# Editing a minibinder against complement C1q-like protein 4

The target was complement C1q-like protein 4 from Ostreidae.

Target sequence: MGSHRTFEKGSIWNYDRVVTNEGNAYNPSTGKFTAPTNGVYQFNWYTLSDFTLTSNAGLFVNGKLKASQASTNSAGRSHKWVTSGSGMALLLKKGDEVYIGSVYGGIAKLRGQFTAFGGVRIN

Starting binder sequence: DDDELPPAFVWLSDADPDERLVLLPVMLAARRDGQVLVFEILFRYDRRTDEVTVLSARVVNRPGVRATRRERRRIIRRGTRAVQRVMREQ

Co-folded model of the target and the binder:
Amino acid sequence: MGSHRTFEKGSIWNYDRVVTNEGNAYNPSTGKFTAPTNGVYQFNWYTLSDFTLTSNAGLFVNGKLKASQASTNSAGRSHKWVTSGSGMALLLKKGDEVYIGSVYGGIAKLRGQFTAFGGVRIN
Amino acid sequence: DDDELPPAFVWLSDADPDERLVLLPVMLAARRDGQVLVFEILFRYDRRTDEVTVLSARVVNRPGVRATRRERRRIIRRGTRAVQRVMREQ
Repeated sequence: MGSHRTFEKGSIWNYDRVVTNEGNAYNPSTGKFTAPTNGVYQFNWYTLSDFTLTSNAGLFVNGKLKASQASTNSAGRSHKWVTSGSGMALLLKKGDEVYIGSVYGGIAKLRGQFTAFGGVRIN
Repeated sequence: DDDELPPAFVWLSDADPDERLVLLPVMLAARRDGQVLVFEILFRYDRRTDEVTVLSARVVNRPGVRATRRERRRIIRRGTRAVQRVMREQ
């Protein structure tokens, strides 16, 4: 069994194992990506949820919800983990803060190595 | 690459150290003639053997664009090294 995390609505998900962070735009202490320049940024985030649990990972910009991902494992009878992946491109200004957070409160069972967030300027 | 390509792929800490096969989605960027290609690579890591397997790799930010074989090999090699480094540090 993986661990269970309880999240309050609107809470920030801290991704604390950094694979890459070129330019140091992501702060693992706050869970926030800060746009270093004006531009169009591609973000992708992934959630691995245990069966019988639902997680709703939203992408927030400056505290405002821009997109929501629902990860529900209702197939329960095979004891499978479910992965969900979402992506979007956003026009940002320098200093805009982007983070993944809980859209709804509740219990989520997340595996650390399967839950990820990334971003890059594409223009 | 420089500061205009700031990919950050992070995880929550490992919640199940008994899991032998670990699935890792990784997002990496590369340039082609000044344009950014963003790859989504799904890796499988075997904790017992330290082997990394690529399950999929695709360009996700440019519809209809496919990586060349050379581009794909380079991004996979870069991602494999990053995955092994992160997993060994646990």

All structures and binding outcomes were computed, with a model scoring each interface, and none was measured.

1. F9L+E19D was predicted to bind about as tightly as the starting design, which remained the parent sequence. Binder Phe9 had made a backbone hydrogen bond with target Val19 and rested against Val19, Phe117 and Gly118. Leucine met target Asn21, Tyr26 and Phe33 instead. Binder Asp19 kept the salt bridge to target Arg111 and added a hydrogen bond to Gln113, so gains and losses may have balanced.

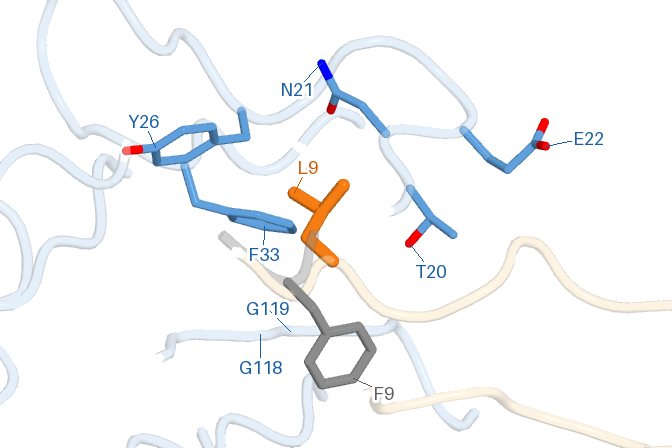
F9L is shown near target Asn21, Tyr26 and Phe33, with the old side chain gray, the new one orange and target residues blue. In every panel, a dashed line is a polar contact in that particular model; some don't hold up in repeat predictions, and the text doesn't count them.

2. A8R was inferior by the score. Ala8, in the binder's first strand, had only grazed target residues including Asn21 and Gly119. The candidate could not be placed reliably, but a long, charged arginine may have been hard to accommodate there.

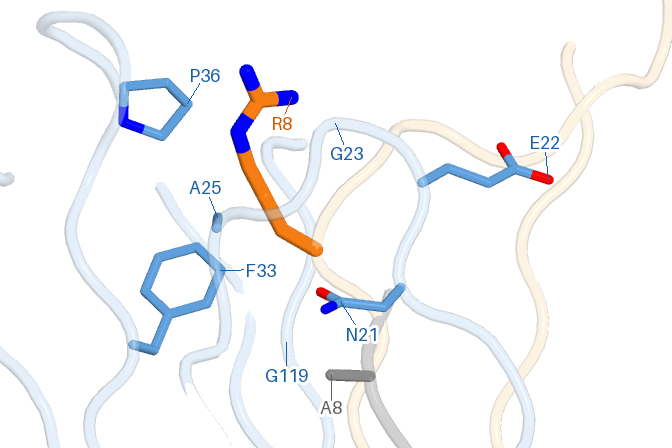
A8R is overlaid on the parent's pose beside target Asn21, Glu22 and Phe33.

3. L12T was predicted to bind more weakly. Binder Leu12 had sat in a loop, lightly touching target Arg5, Leu110 and Thr115, among others. No dependable pose emerged, though the shorter, more polar threonine plausibly filled this space less well.

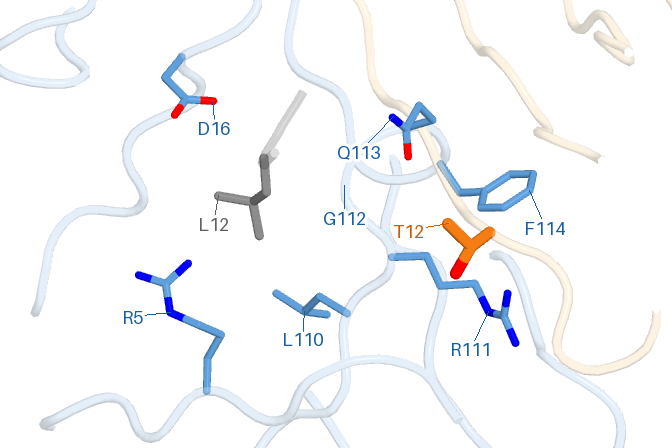
L12T is laid onto the parent's pose near target Arg5, Asp16 and Leu110.

4. D16N+V36Y scored as inferior to the parent sequence. Binder Asp16 had brushed target Met1, while Val36, in the binder's third strand, had leaned on target Ile122. Tyrosine may have been too bulky for that hydrophobic contact, but the pose was uncertain and the loss of the loop's charge could also have mattered.

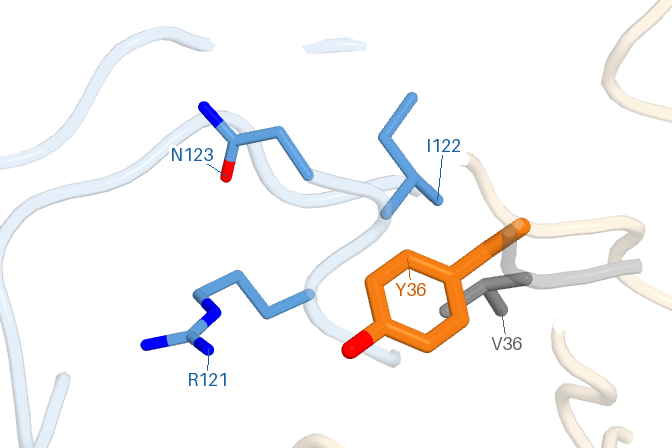
V36Y is shown with target Arg121, Ile122 and Asn123.

5. For L12P+R85L, the prediction was weaker binding. Proline removed a backbone hydrogen-bond donor from the binder's loop, and leucine removed the helix side chain that had hydrogen-bonded to the backbone of target Val19. Either could have hurt, and the modelled complex was too uncertain to tell.

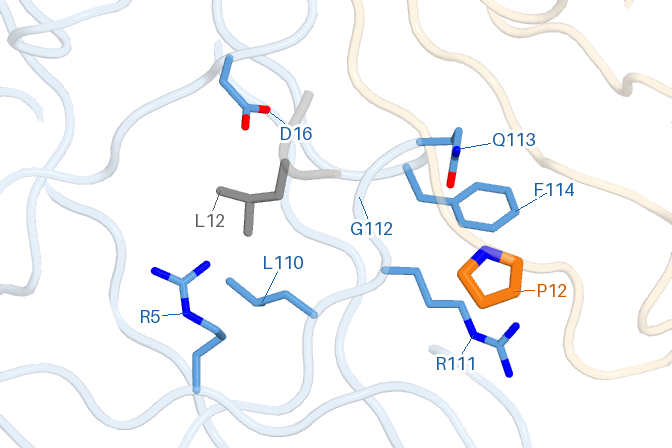
L12P is superimposed on the parent's pose near target Arg5, Leu110 and Gln113.

6. A29S was predicted to bind more tightly, and this candidate became the parent sequence. Position 29, in the binder's second strand, only skimmed target Val120 as either alanine or serine. Elsewhere, binder Val38 gained a contact with target Gln42. The added hydroxyl had no evident partner on the target, so the local contacts did not explain the gain.

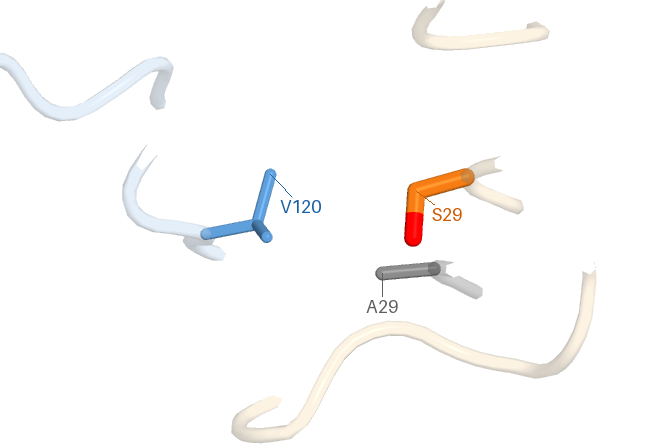
A29S is shown beside target Val120.

7. M27A was far inferior by the score. From the binder's second strand, Met27 had lain against target Asn44, Gly118 and Gly119. Glycines leave room that a long, flexible side chain can cover, and alanine probably fell short of that surface. Its own contacts could not be established.

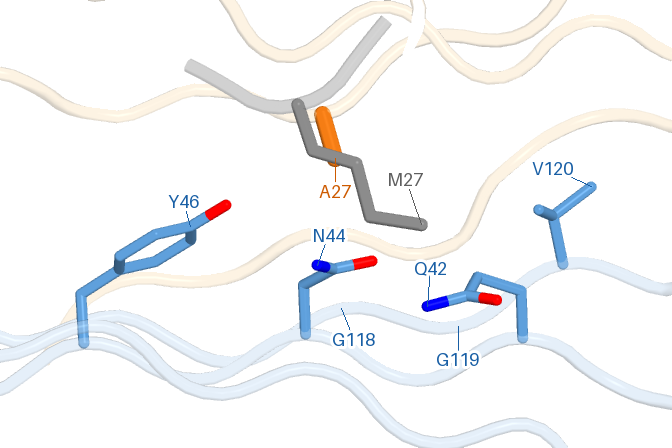
M27A appears with target Asn44, Gly118 and Gly119.

8. With V86E, the candidate was expected to bind more weakly. Val86, in the binder's helix, had hydrogen-bonded through its backbone to target Arg17. Glutamate might seem a natural partner for arginine, but no trustworthy pose supported a salt bridge, and the cause of the decline remained unclear.

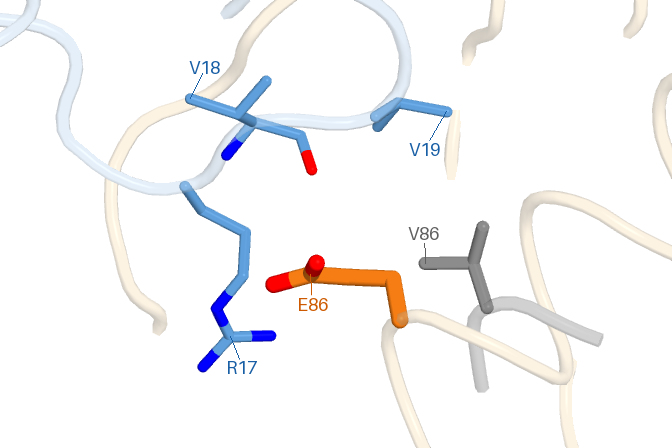
V86E is shown near target Arg17, Val18 and Val19.

9. V38I was predicted to bind much more weakly. Val38, in the binder's third strand, had rested against target Gln42. Isoleucine is only a methylene group larger, so the result suggested a tight space, although there was no reliable structure to confirm crowding.

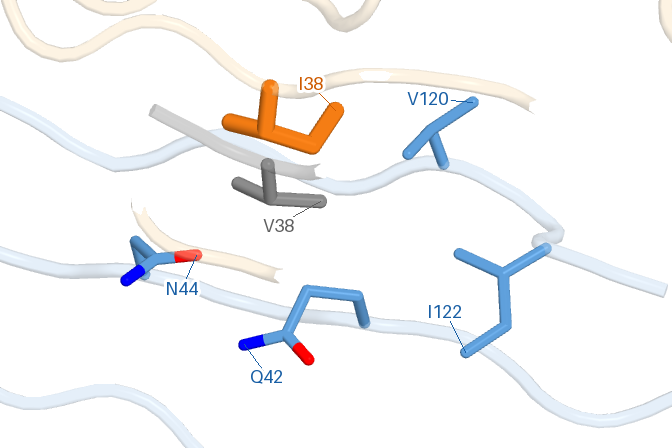
V38I appears among target Gln42, Asn44, Val120 and Ile122.

10. L12R+V36L came out far inferior by the score. In the current parent sequence, binder Leu12 nestled against target Arg5, Leu110 and Thr115, pairing backbones with Thr115, while binder Val36 touched target Ile122. The new arginine may have been repelled by target Arg5. The candidate's placement was unresolved, however, and the effect of V36L could not be separated.

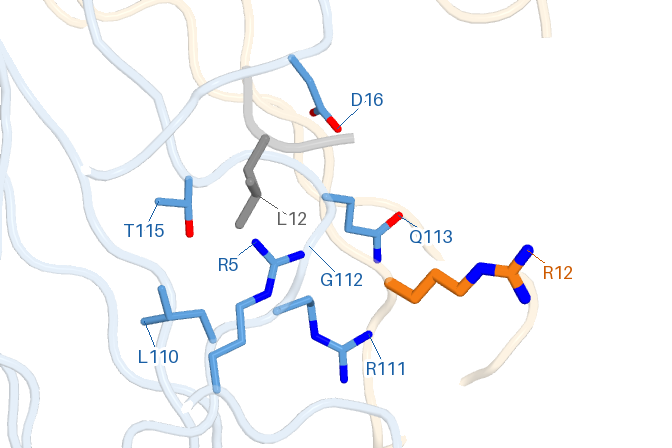
L12R is overlaid on the parent's pose near target Arg5, Leu110 and Thr115.

11. A8G weakened predicted binding. Binder Ala8 by now contacted target Phe33 and shared a backbone hydrogen bond with target Gly119. Glycine lacks the methyl group and tends to loosen strands, which could explain the decline, though the model settled on no clear arrangement.

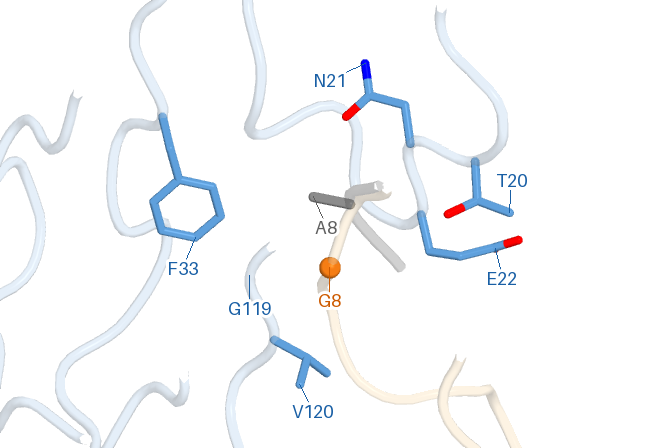
A8G is shown with target Asn21, Phe33 and Gly119.

12. E19A was predicted to bind far more weakly. Binder Glu19 had reached from a loop to form a salt bridge with target Arg111, which alanine cannot do. The new pose was doubtful, but the tolerance of aspartate in candidate 1 suggested that negative charge mattered more than length.

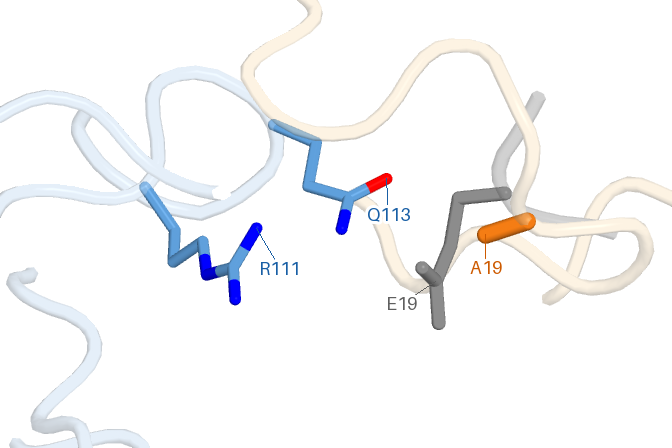
E19A appears beside target Arg111 and Gln113.

13. V10A was far superior by the score and joined A29S in the parent sequence. Val10, in the binder's first strand, had touched target Tyr15, Val18, Tyr26 and Phe117. Alanine retained the tyrosine contacts and the backbone hydrogen bond with Phe117. Binder Asp16 gained packing and a hydrogen bond with target Met1, and binder Leu42 reached target Phe114. Meanwhile, binder Pro7 lost its contacts with target Glu22, and binder Trp11 left target Ala116. The smaller side chain may have let the whole binder settle more favorably.

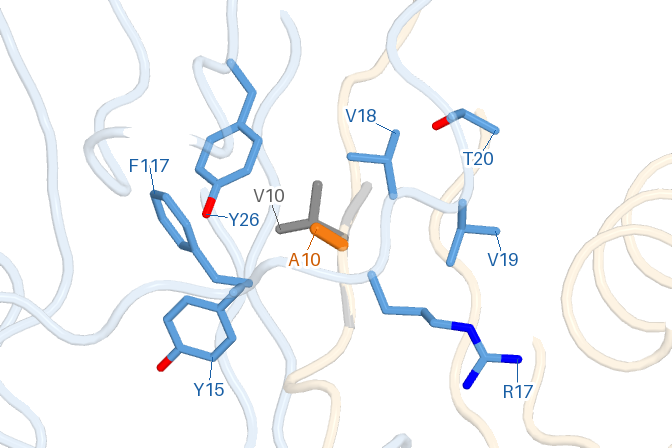
V10A is shown among target Tyr15, Val18, Tyr26 and Phe117.

14. S13K gave much weaker predicted binding than the new parent sequence. The backbone of binder Ser13, in the loop after the first strand, had hydrogen-bonded to target Asp16. Lysine could complement that acid in principle, but its bulk, or repulsion from target Arg17, may have outweighed any attraction. Its placement remained uncertain.

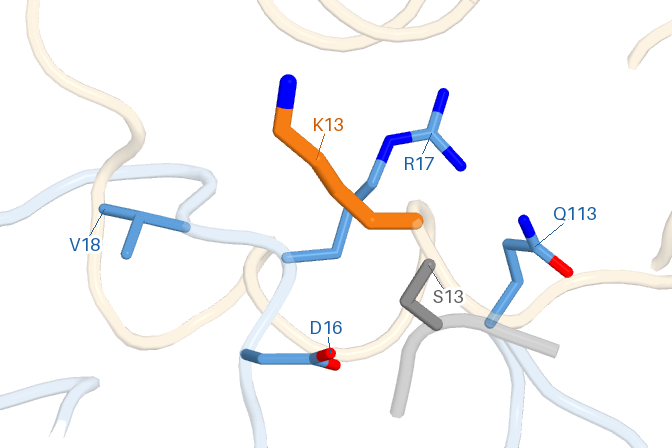
S13K is laid onto the parent's pose beside target Asp16 and Arg17.

15. F9Q+L24F was greatly inferior by the score. Binder Gln9 preserved backbone pairing with target Val19 and Thr20 and still touched Gly118, but lost phenylalanine's packing against Val19, Tyr46, Ala116 and Phe117. Binder position 24 contacted target Gln113 before and after, and binder Trp11 regained target Ala116. Lost hydrophobic packing at position 9 was a plausible cause, although neither edit was tested alone.

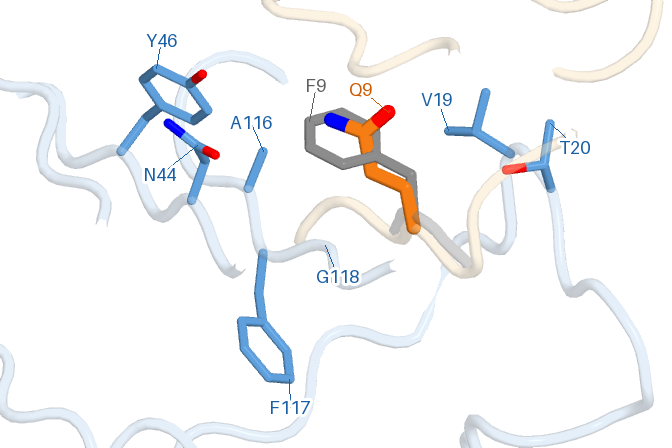
F9Q appears with target Val19, Tyr46, Phe117 and Gly118.

16. The L12Y candidate was predicted to bind far more weakly. Tyrosine kept the contacts with target Leu110 and Thr115 and traded packing on Arg5 for a hydrogen bond, but backbone pairing with target Gln113 disappeared. Binder Trp11 also lost Gln113, while binder Glu19 gained a hydrogen bond to it. Together with the earlier replacements, this suggested that the site suited leucine's particular size and nonpolar shape.

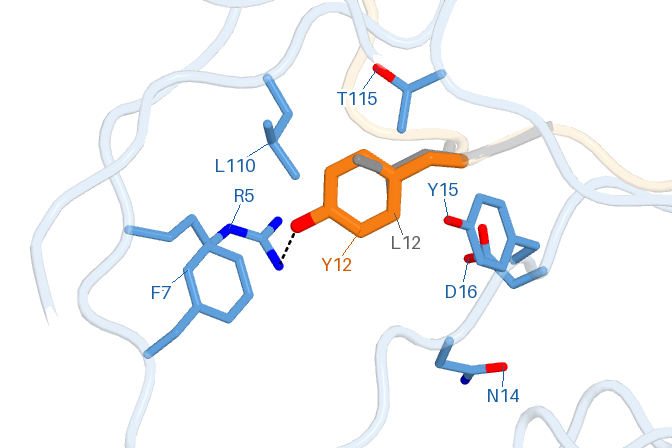
L12Y is shown near target Arg5, Leu110 and Thr115.

17. By the score, A10F+D18T was far inferior. Binder Phe10 kept the backbone bond to target Phe117 and lay against Tyr26, Phe117 and Gly118, but lost Tyr15. Binder Val38 lost target Gln42, and binder Val86 lost its bond to target Arg17. Binder position 18 had no consistent target contact in either form. The large ring may have shifted the binder, in keeping with alanine's advantage over valine, though D18T could have contributed.

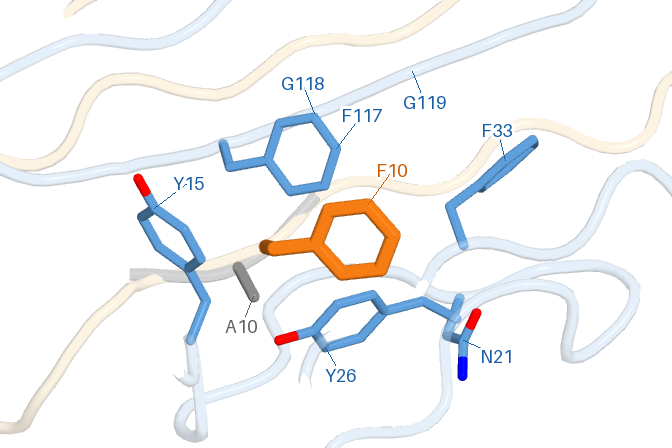
A10F appears among target Tyr15, Tyr26, Phe117 and Gly118.

18. P7A+L23P was predicted to bind more tightly, and both edits were kept. Binder Pro7 had touched target Val120 and hydrogen-bonded through its backbone to Thr20. Ala7 retained Val120 but packed and paired backbones with target Glu22, perhaps helped by the amide hydrogen that proline lacks. Binder Pro6 left Glu22, gaining contact with target Pro36 and a backbone bond with Arg121, while binder Glu4 came close to the like-charged Glu22. Binder position 23 touched target Phe114 either way. Neither edit could be credited alone.

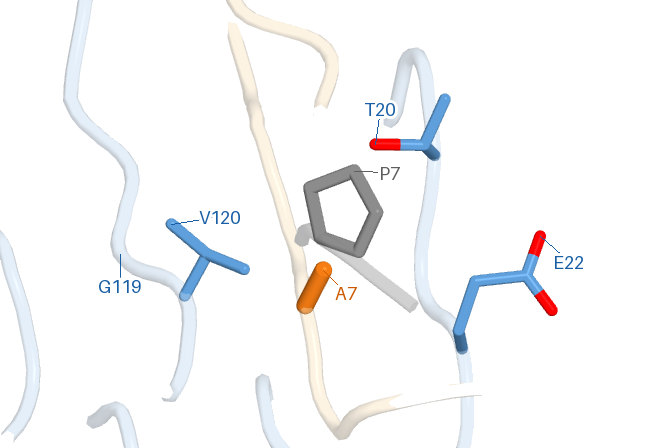
P7A is shown with target Thr20, Glu22 and Val120.

The best design overall was candidate 18, which carried P7A+V10A+L23P+A29S. Its interface was modelled with confidence, and it was predicted to bind far more tightly than the starting design.

Final binder sequence: DDDELPAAFAWLSDADPDERLVPLPVMLSARRDGQVLVFEILFRYDRRTDEVTVLSARVVNRPGVRATRRERRRIIRRGTRAVQRVMREQ

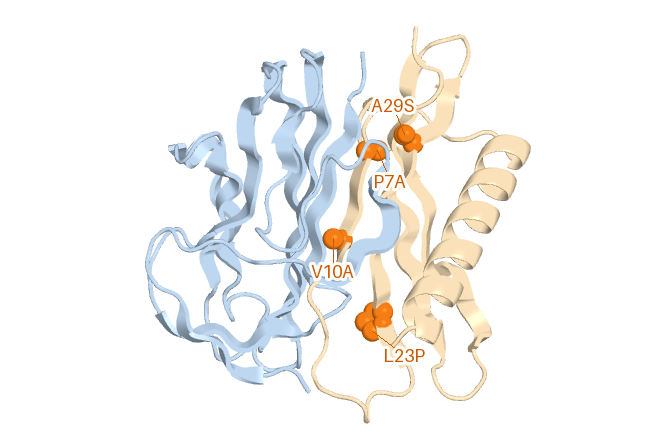
The final complex is shown with the target pale blue, the binder pale orange and the side chains changed by P7A+V10A+L23P+A29S as orange spheres.

The predictions favored a binder whose residues 6 to 12 paired backbones with the target along Asp16 to Glu22 and Gln113 to Arg121. Within that binder segment, they favored alanine at 8 and 10, leucine at 12 and, alongside Pro23, alanine at 7. Position 9 appeared to need a hydrophobic side chain. Beyond it, the preferred binder residues were a small serine at 13, an acid at 19 facing target Arg111, a long methionine at 27 over the target's glycines, a compact valine at 38 and, for unclear reasons, serine at 29. Binder Trp11, Pro25 and Glu40 also lined the interface but were never varied.

The predictions disfavored added bulk at binder positions 10 and 38, shortening Met27, glycine at 8, removing the charge at 19 and glutamate at 86. Candidates with long, positively charged side chains at 8, 12 or 13 also fared poorly, as did those with threonine or tyrosine in place of Leu12.